The surface we are looking at is a stretch of beta strands, bordered by loops and a little helix, on a flavin reductase like domain-containing protein from Treponema. It offers a tryptophan, methionines and other nonpolar side chains, interspersed with polar and charged groups. Covering it is a minibinder of 79 residues.

Here is the target: MLETEDFKPVDLKKAYAMIKSPAVVATKGEKFYNLTPYGWIMPLDYDPVTKVIFSSDPDHQAVANIKRTGEFAVAIPLDPALPFIEQTGSVSNADVDKFDLFKIDAEKASVVDVMLPKDKISGWIEFKFIRSVTEGSVELIMGQAVAAYSR

And here is the starting binder: GKIYQALVVIKNPEDEDDLKIFWVEFRTLKEAAKKVDKILKKHGLKDPKLIDKNVVLGGRYIPLLFKKGKYIISIMIQM

Backbone model:
């Protein structure tokens, strides 16, 4: 267990202010935990708790993972130019372990069953899936915060 | 010129069926503001209160959060 003392809990009514683009969505795949970066990600609500909405290609494995598990996390990179962002976005194959391929250290989230690149992020928010909406060529994914941490 | 996009989401926290989603294309921020203002005016939400603006100079994505009455208005502008 590394550096949980470096991250502090964030009030769920205030967690929305952490959401910055690009962010990295962490999900649990059928074979591997997954990281997928997104630019179209923003607060949906703040009271009584933070809600998020993000736009995804409906064929991204993250969408299938979220619909199956009902949960995901949003990780905020320390720097939007970090290599792991483009690296994880360059692979869509669910049979590939991105943590292994790109040598990303995987650490457990607090409540939801996902893995996080904690050494590369300023914080993260854990979400319960609310629902999604198909809008033209994209899927809009909505979540309600259940835990949040930042440093 | 290049064409950019914004996403506008109008949410009623008291009625989950009251969710409206609009994509807006624009070439300038002035054009985006005009189009967003028209959408909001059409829905009775003129001049909403800014709750959050997470803008970084030179950033490609600008999320904005507004409130008008019970409605929450989430806007993402891509430049």

Every structure and outcome you will meet is computed rather than measured, so real binding may differ. Each design makes substitutions in the best binder so far, which I call the reference, and is compared with it.

## Design 1: Q78->M

We begin on the binder's fifth strand, where Q78 rests against target W40. With Q78->M included, the binder is predicted to track the reference closely. Methionine lies against the same tryptophan, so either long side chain seems to serve. We keep glutamine.

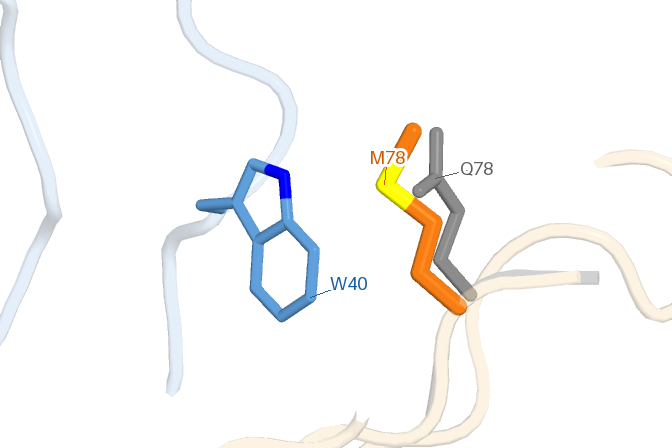
Q78->M beside target W40, with the old side chain gray, the new one orange and target residues blue. These views use one predicted model apiece and draw its polar contacts as dashes; the discussion ignores those that don't recur across predictions.

## Design 2: P63->N

P63, in the binder's fourth strand, only grazes target I19, M42 and P43. The P63->N variant brings a large gain in predicted affinity and becomes the reference.

Asparagine itself hardly reaches the target, but the surrounding contacts shift. Binder L57 meets target P80, binder Y61 trades target W40 for P22, and binder Q78 hydrogen-bonds to the backbone of target G39, while binder N54 and L65 give up contacts. Proline lacks a backbone NH and fits strands poorly, so replacing it may let the sheet settle better.

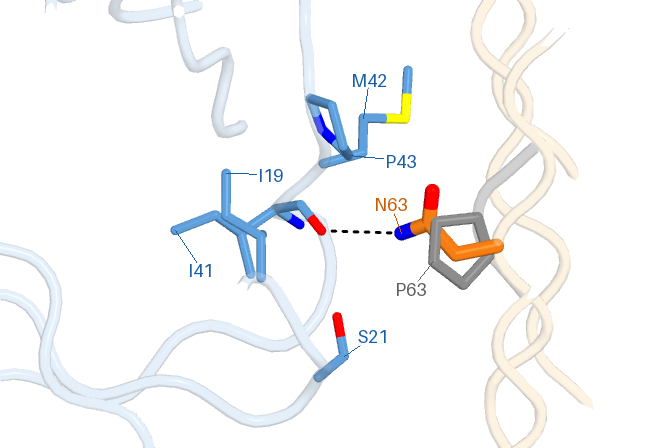
P63->N with target I19, S21, I41, M42 and P43.

## Design 3: L57->S

Now take L57, in a binder loop leaning on target P80. Upon L57->S, the complex is predicted to form far less readily. Serine finds no stable contact, binder V56 also leaves target P80, and binder Q78 loses its hydrogen bond. In this reference, leucine probably holds down that edge of the interface, and it stays.

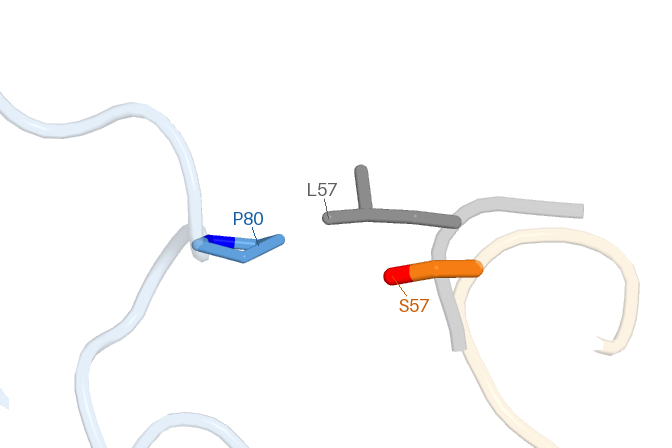
L57->S beside target P80.

## Design 4: V9->M

V9, on the binder's first strand, nestles against target M42 and I53. For V9->M, predicted affinity is badly compromised. Methionine keeps target I53, but both it and binder L7 lose target M42, and contacts farther off rearrange. The longer side chain may not fit the space, so we retain valine.

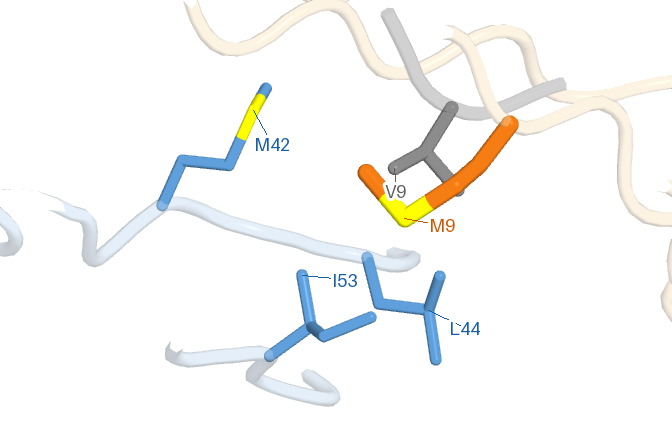
V9->M with target M42, L44 and I53.

## Design 5: L57->F

Back to binder L57 and its contact with target P80. On this prediction, L57->F would make binding much weaker. Phenylalanine still touches that proline, so the contacts do not explain the loss. Leucine remains.

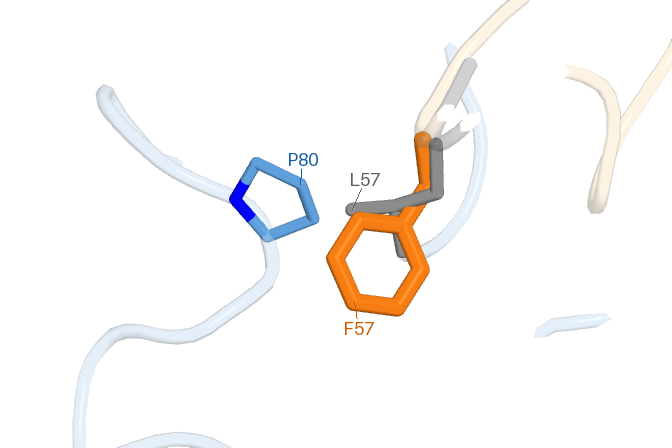
L57->F beside target P80.

## Design 6: I75->E

I75, in the binder's fifth strand, merely brushes target M42. As long as it carries I75->E, the binder is expected to fall far short of the reference. Glutamate makes equally little contact, yet binder V56 and L57 shift from target P80 toward S21. Perhaps the charge disturbs the binder's own packing. We keep isoleucine.

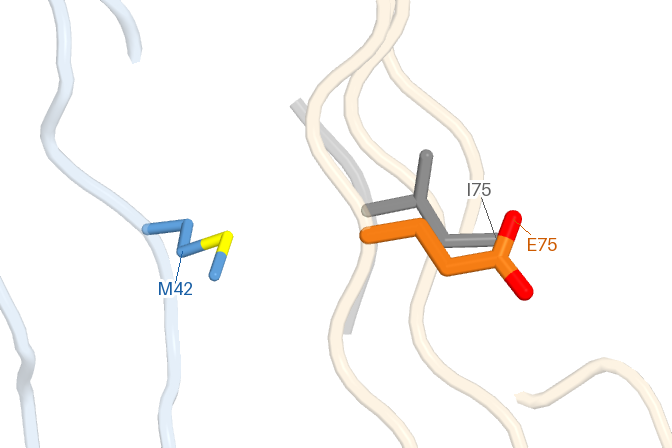
I75->E near target M42.

## Design 7: V9->Y

What about an aromatic ring at binder V9, against target M42 and I53? The V9->Y variant shows a large loss of predicted affinity. The complex cannot be modelled with confidence, so we have no contacts to read. Taken with methionine, this suggests there is little room here, and valine stays.

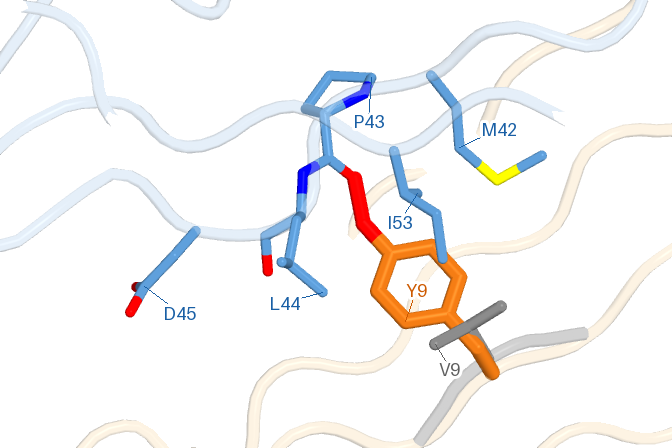
V9->Y with target M42, P43, L44, D45 and I53.

## Design 8: P13->Q

P13 sits in a binder loop, just within reach of target D45. Upon P13->Q, the complex is expected to form more readily, and this becomes our reference. Glutamine hydrogen-bonds to target D45 and the backbone of D47, while binder K11 settles against target D45. The likely advantage is that an amide can donate hydrogen bonds to this acidic edge, which proline cannot.

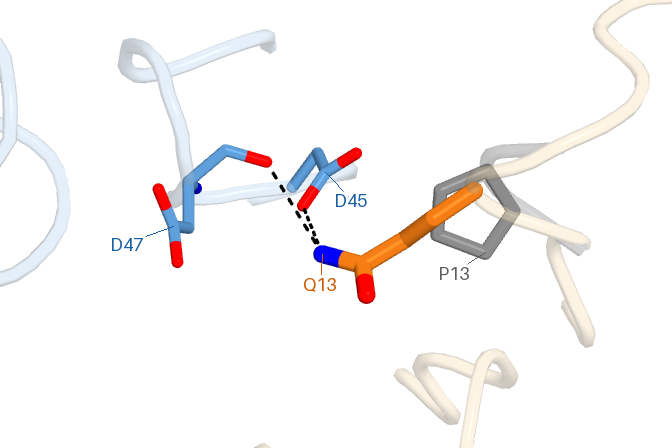
P13->Q with target D45 and D47.

## Design 9: Y61->L

Y61, on the binder's fourth strand, lies across target S21, P22 and G39. With Y61->L, predicted affinity is compromised. Leucine only skims target S21 and G39, and despite new contacts elsewhere, binder W23 loses target S55 and binder V56 loses target P80. The broad ring seems to span a patch that leucine cannot, so we keep it.

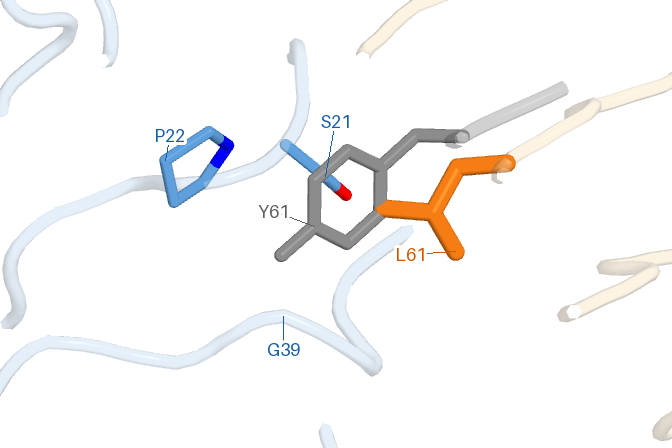
Y61->L with target S21, P22 and G39.

## Design 10: W23->R

On the binder's second strand, W23 presses against target W40 and S55. By this prediction, W23->R would weaken binding greatly. Arginine makes only glancing contact with target E135 and V138, and binder V9 comes away from target I53. A flexible, charged chain is presumably a poor stand-in for a large flat ring. Tryptophan stays.

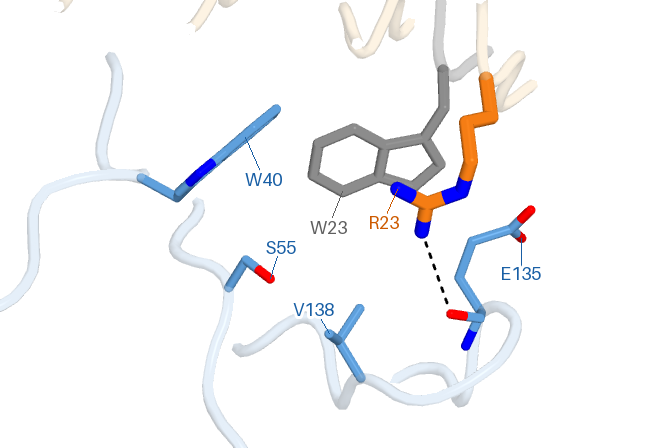
W23->R with target W40, S55, E135 and V138.

## Design 11: N54->K and M76->N

Here two substitutions arrive together. N54, on the binder's third strand, scarcely reaches target I19 and K20, while M76, on its fifth, rests on target W40 and M42. With N54->K and M76->N included, the binder is predicted to outbind the reference, and both go forward.

The lysine lies along target K20 and hydrogen-bonds to the backbone of A17. The new asparagine keeps methionine's partners and adds hydrogen bonds to target S21 and the backbones of G39 and I41. Binder N63 now bonds to target S21 too. This polar network plausibly explains the gain, though we cannot credit either substitution alone.

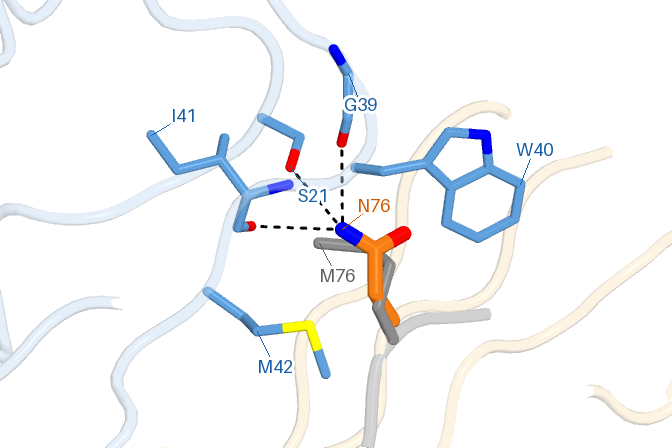
M76->N with target S21, G39, W40, I41 and M42.

## Design 12: L7->S

L7, on the binder's first strand, touches both target W40 and M42. For the L7->S variant, predicted affinity drops sharply. Serine hardly reaches target M42, and binder V9, W23 and N63 lose contacts as well. A small polar group probably leaves a gap in this nonpolar cluster. We retain leucine.

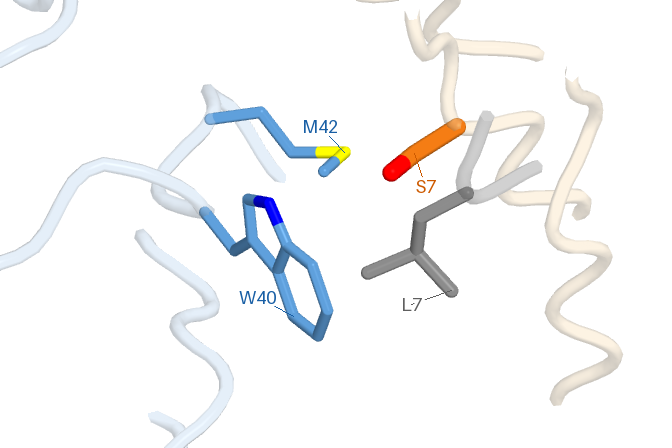
L7->S with target W40 and M42.

## Design 13: K54->Q

Binder K54, you will recall, bonds to the backbone of target A17 and lies along K20. Upon K54->Q, the complex is predicted to form about as readily. Glutamine preserves both interactions, although binder N63 loses its bonds to the target backbone. The positive charge appears dispensable, but the reference keeps lysine.

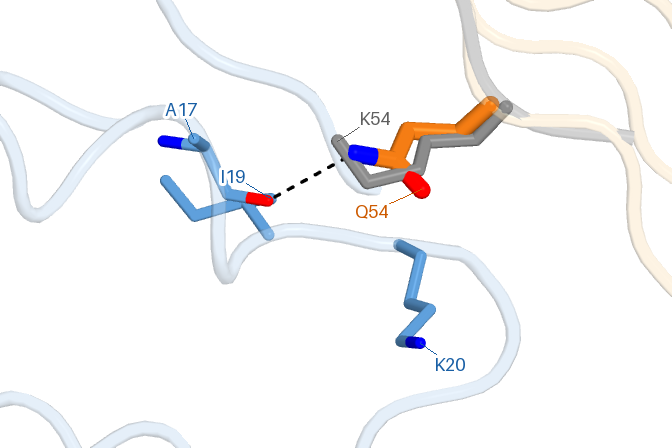
K54->Q with target A17, I19 and K20.

## Design 14: K11->Y and V56->T

K11, on the binder's first strand, touches target L44 and forms a salt bridge with D45, close to the like charge of target K51. V56, on its third strand, contacts target K20 and P80. For K11->Y with V56->T, predicted affinity is essentially unaltered.

Tyrosine keeps the packing and exchanges the salt bridge for a hydrogen bond to target K51. Threonine keeps target P80 and bonds to the backbone of S21. These trades may balance, or one substitution may mask the other. Neither goes forward.

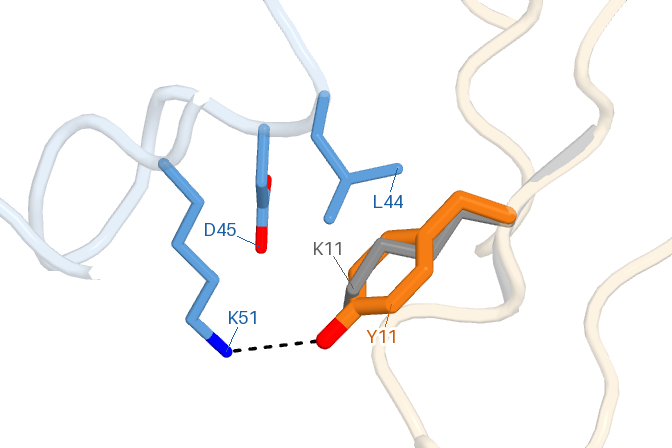
K11->Y with target L44, D45 and K51.

## Design 15: L65->M

L65, on the binder's fourth strand, sits among target Y16, P43 and Y46. On this prediction, L65->M would leave binding much the same. Methionine holds target Y16 and P43 and reaches D45 in place of Y46, suggesting some tolerance in nonpolar shape. We stay with leucine.

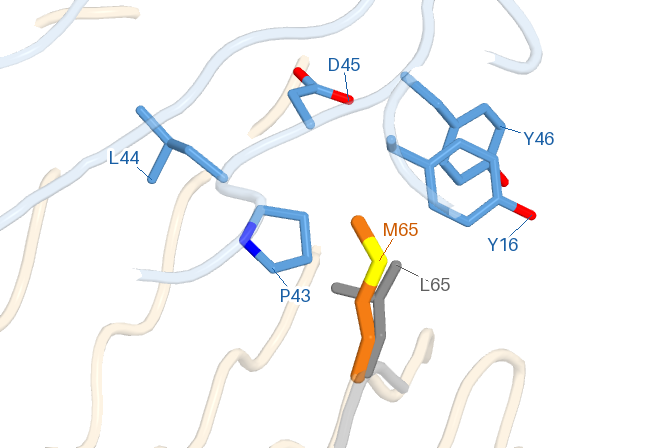
L65->M with target Y16, P43, L44, D45 and Y46.

## Design 16: W23->F and K54->F

Binder W23 contacts target W40 and S55, and binder K54 engages target A17 and K20. As long as W23->F and K54->F are both included, the binder is expected to underperform the reference. Binder F23 meets target E135 and V138 instead, while binder F54 keeps its neighbours but loses the hydrogen bond. Either change could be responsible, and we take neither.

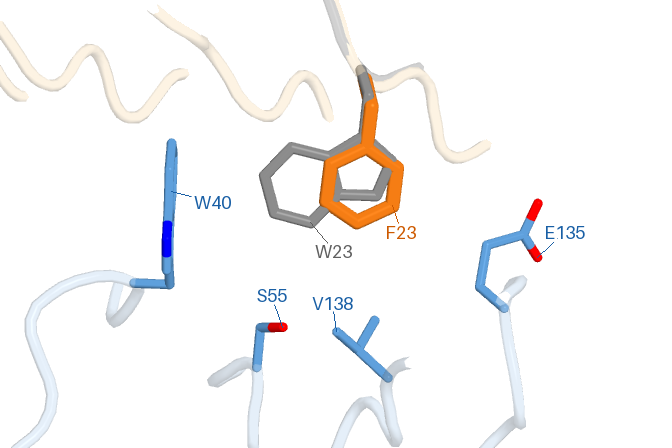
W23->F with target W40, S55, E135 and V138.

## Design 17: L57->S

We return to binder L57, still against target P80, in a reference that has since acquired Q13, K54 and N76. This L57->S variant is roughly at parity in predicted affinity. Serine makes only faint contact with the proline, yet the earlier penalty is gone. Perhaps the added hydrogen bonds now steady the interface without leucine's help. The reference is unchanged.

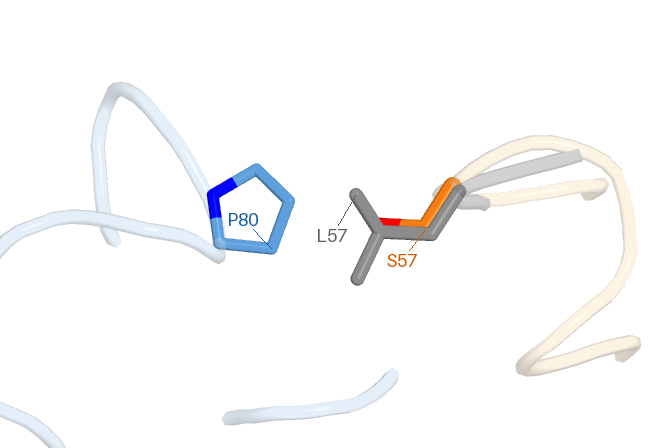
L57->S next to target P80.

## What this target wants

The best of the series is design 11, carrying P13->Q, N54->K, P63->N and M76->N. It is predicted to bind far better than the start, and its interface is modelled with confidence.

Here is its sequence: GKIYQALVVIKNQEDEDDLKIFWVEFRTLKEAAKKVDKILKKHGLKDPKLIDKKVVLGGRYINLLFKKGKYIISINIQM

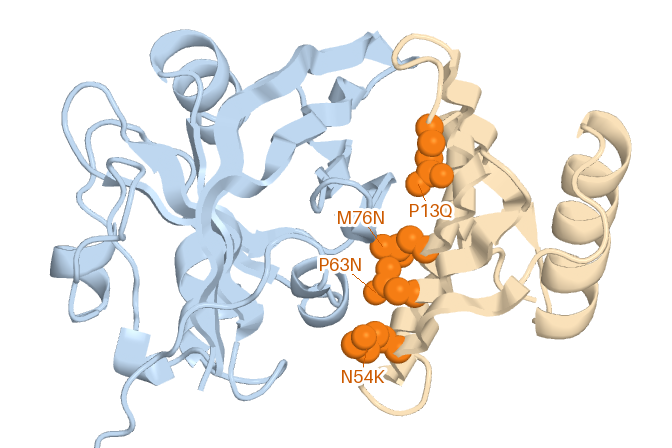
The whole final complex, with the target pale blue, the binder pale orange and the side chains that differ from the start as orange spheres.

So what should you take away? The predictions favor a closely fitted nonpolar cluster over target W40, M42 and I53, with leucine at binder position 7, compact valine at 9 and tryptophan at 23. Beside it, they prefer tyrosine to leucine at binder position 61, across target S21, P22 and G39.

Around that cluster, they favor hydrogen-bonding side chains: asparagines at binder positions 63 and 76 for target S21 and nearby backbone, glutamine at 13 for target D45, and lysine or glutamine at 54 for the backbone of target A17. Binder positions 65 and 78 each tolerate methionine.

In the binder, the predictions argue against proline at 13 or 63, extra bulk at 9, serine at 7, arginine at 23 and glutamate at 75, even though that last position hardly meets the target. Leucine is the safest choice at 57, where the predicted cost of a substitution depends on the rest of the interface.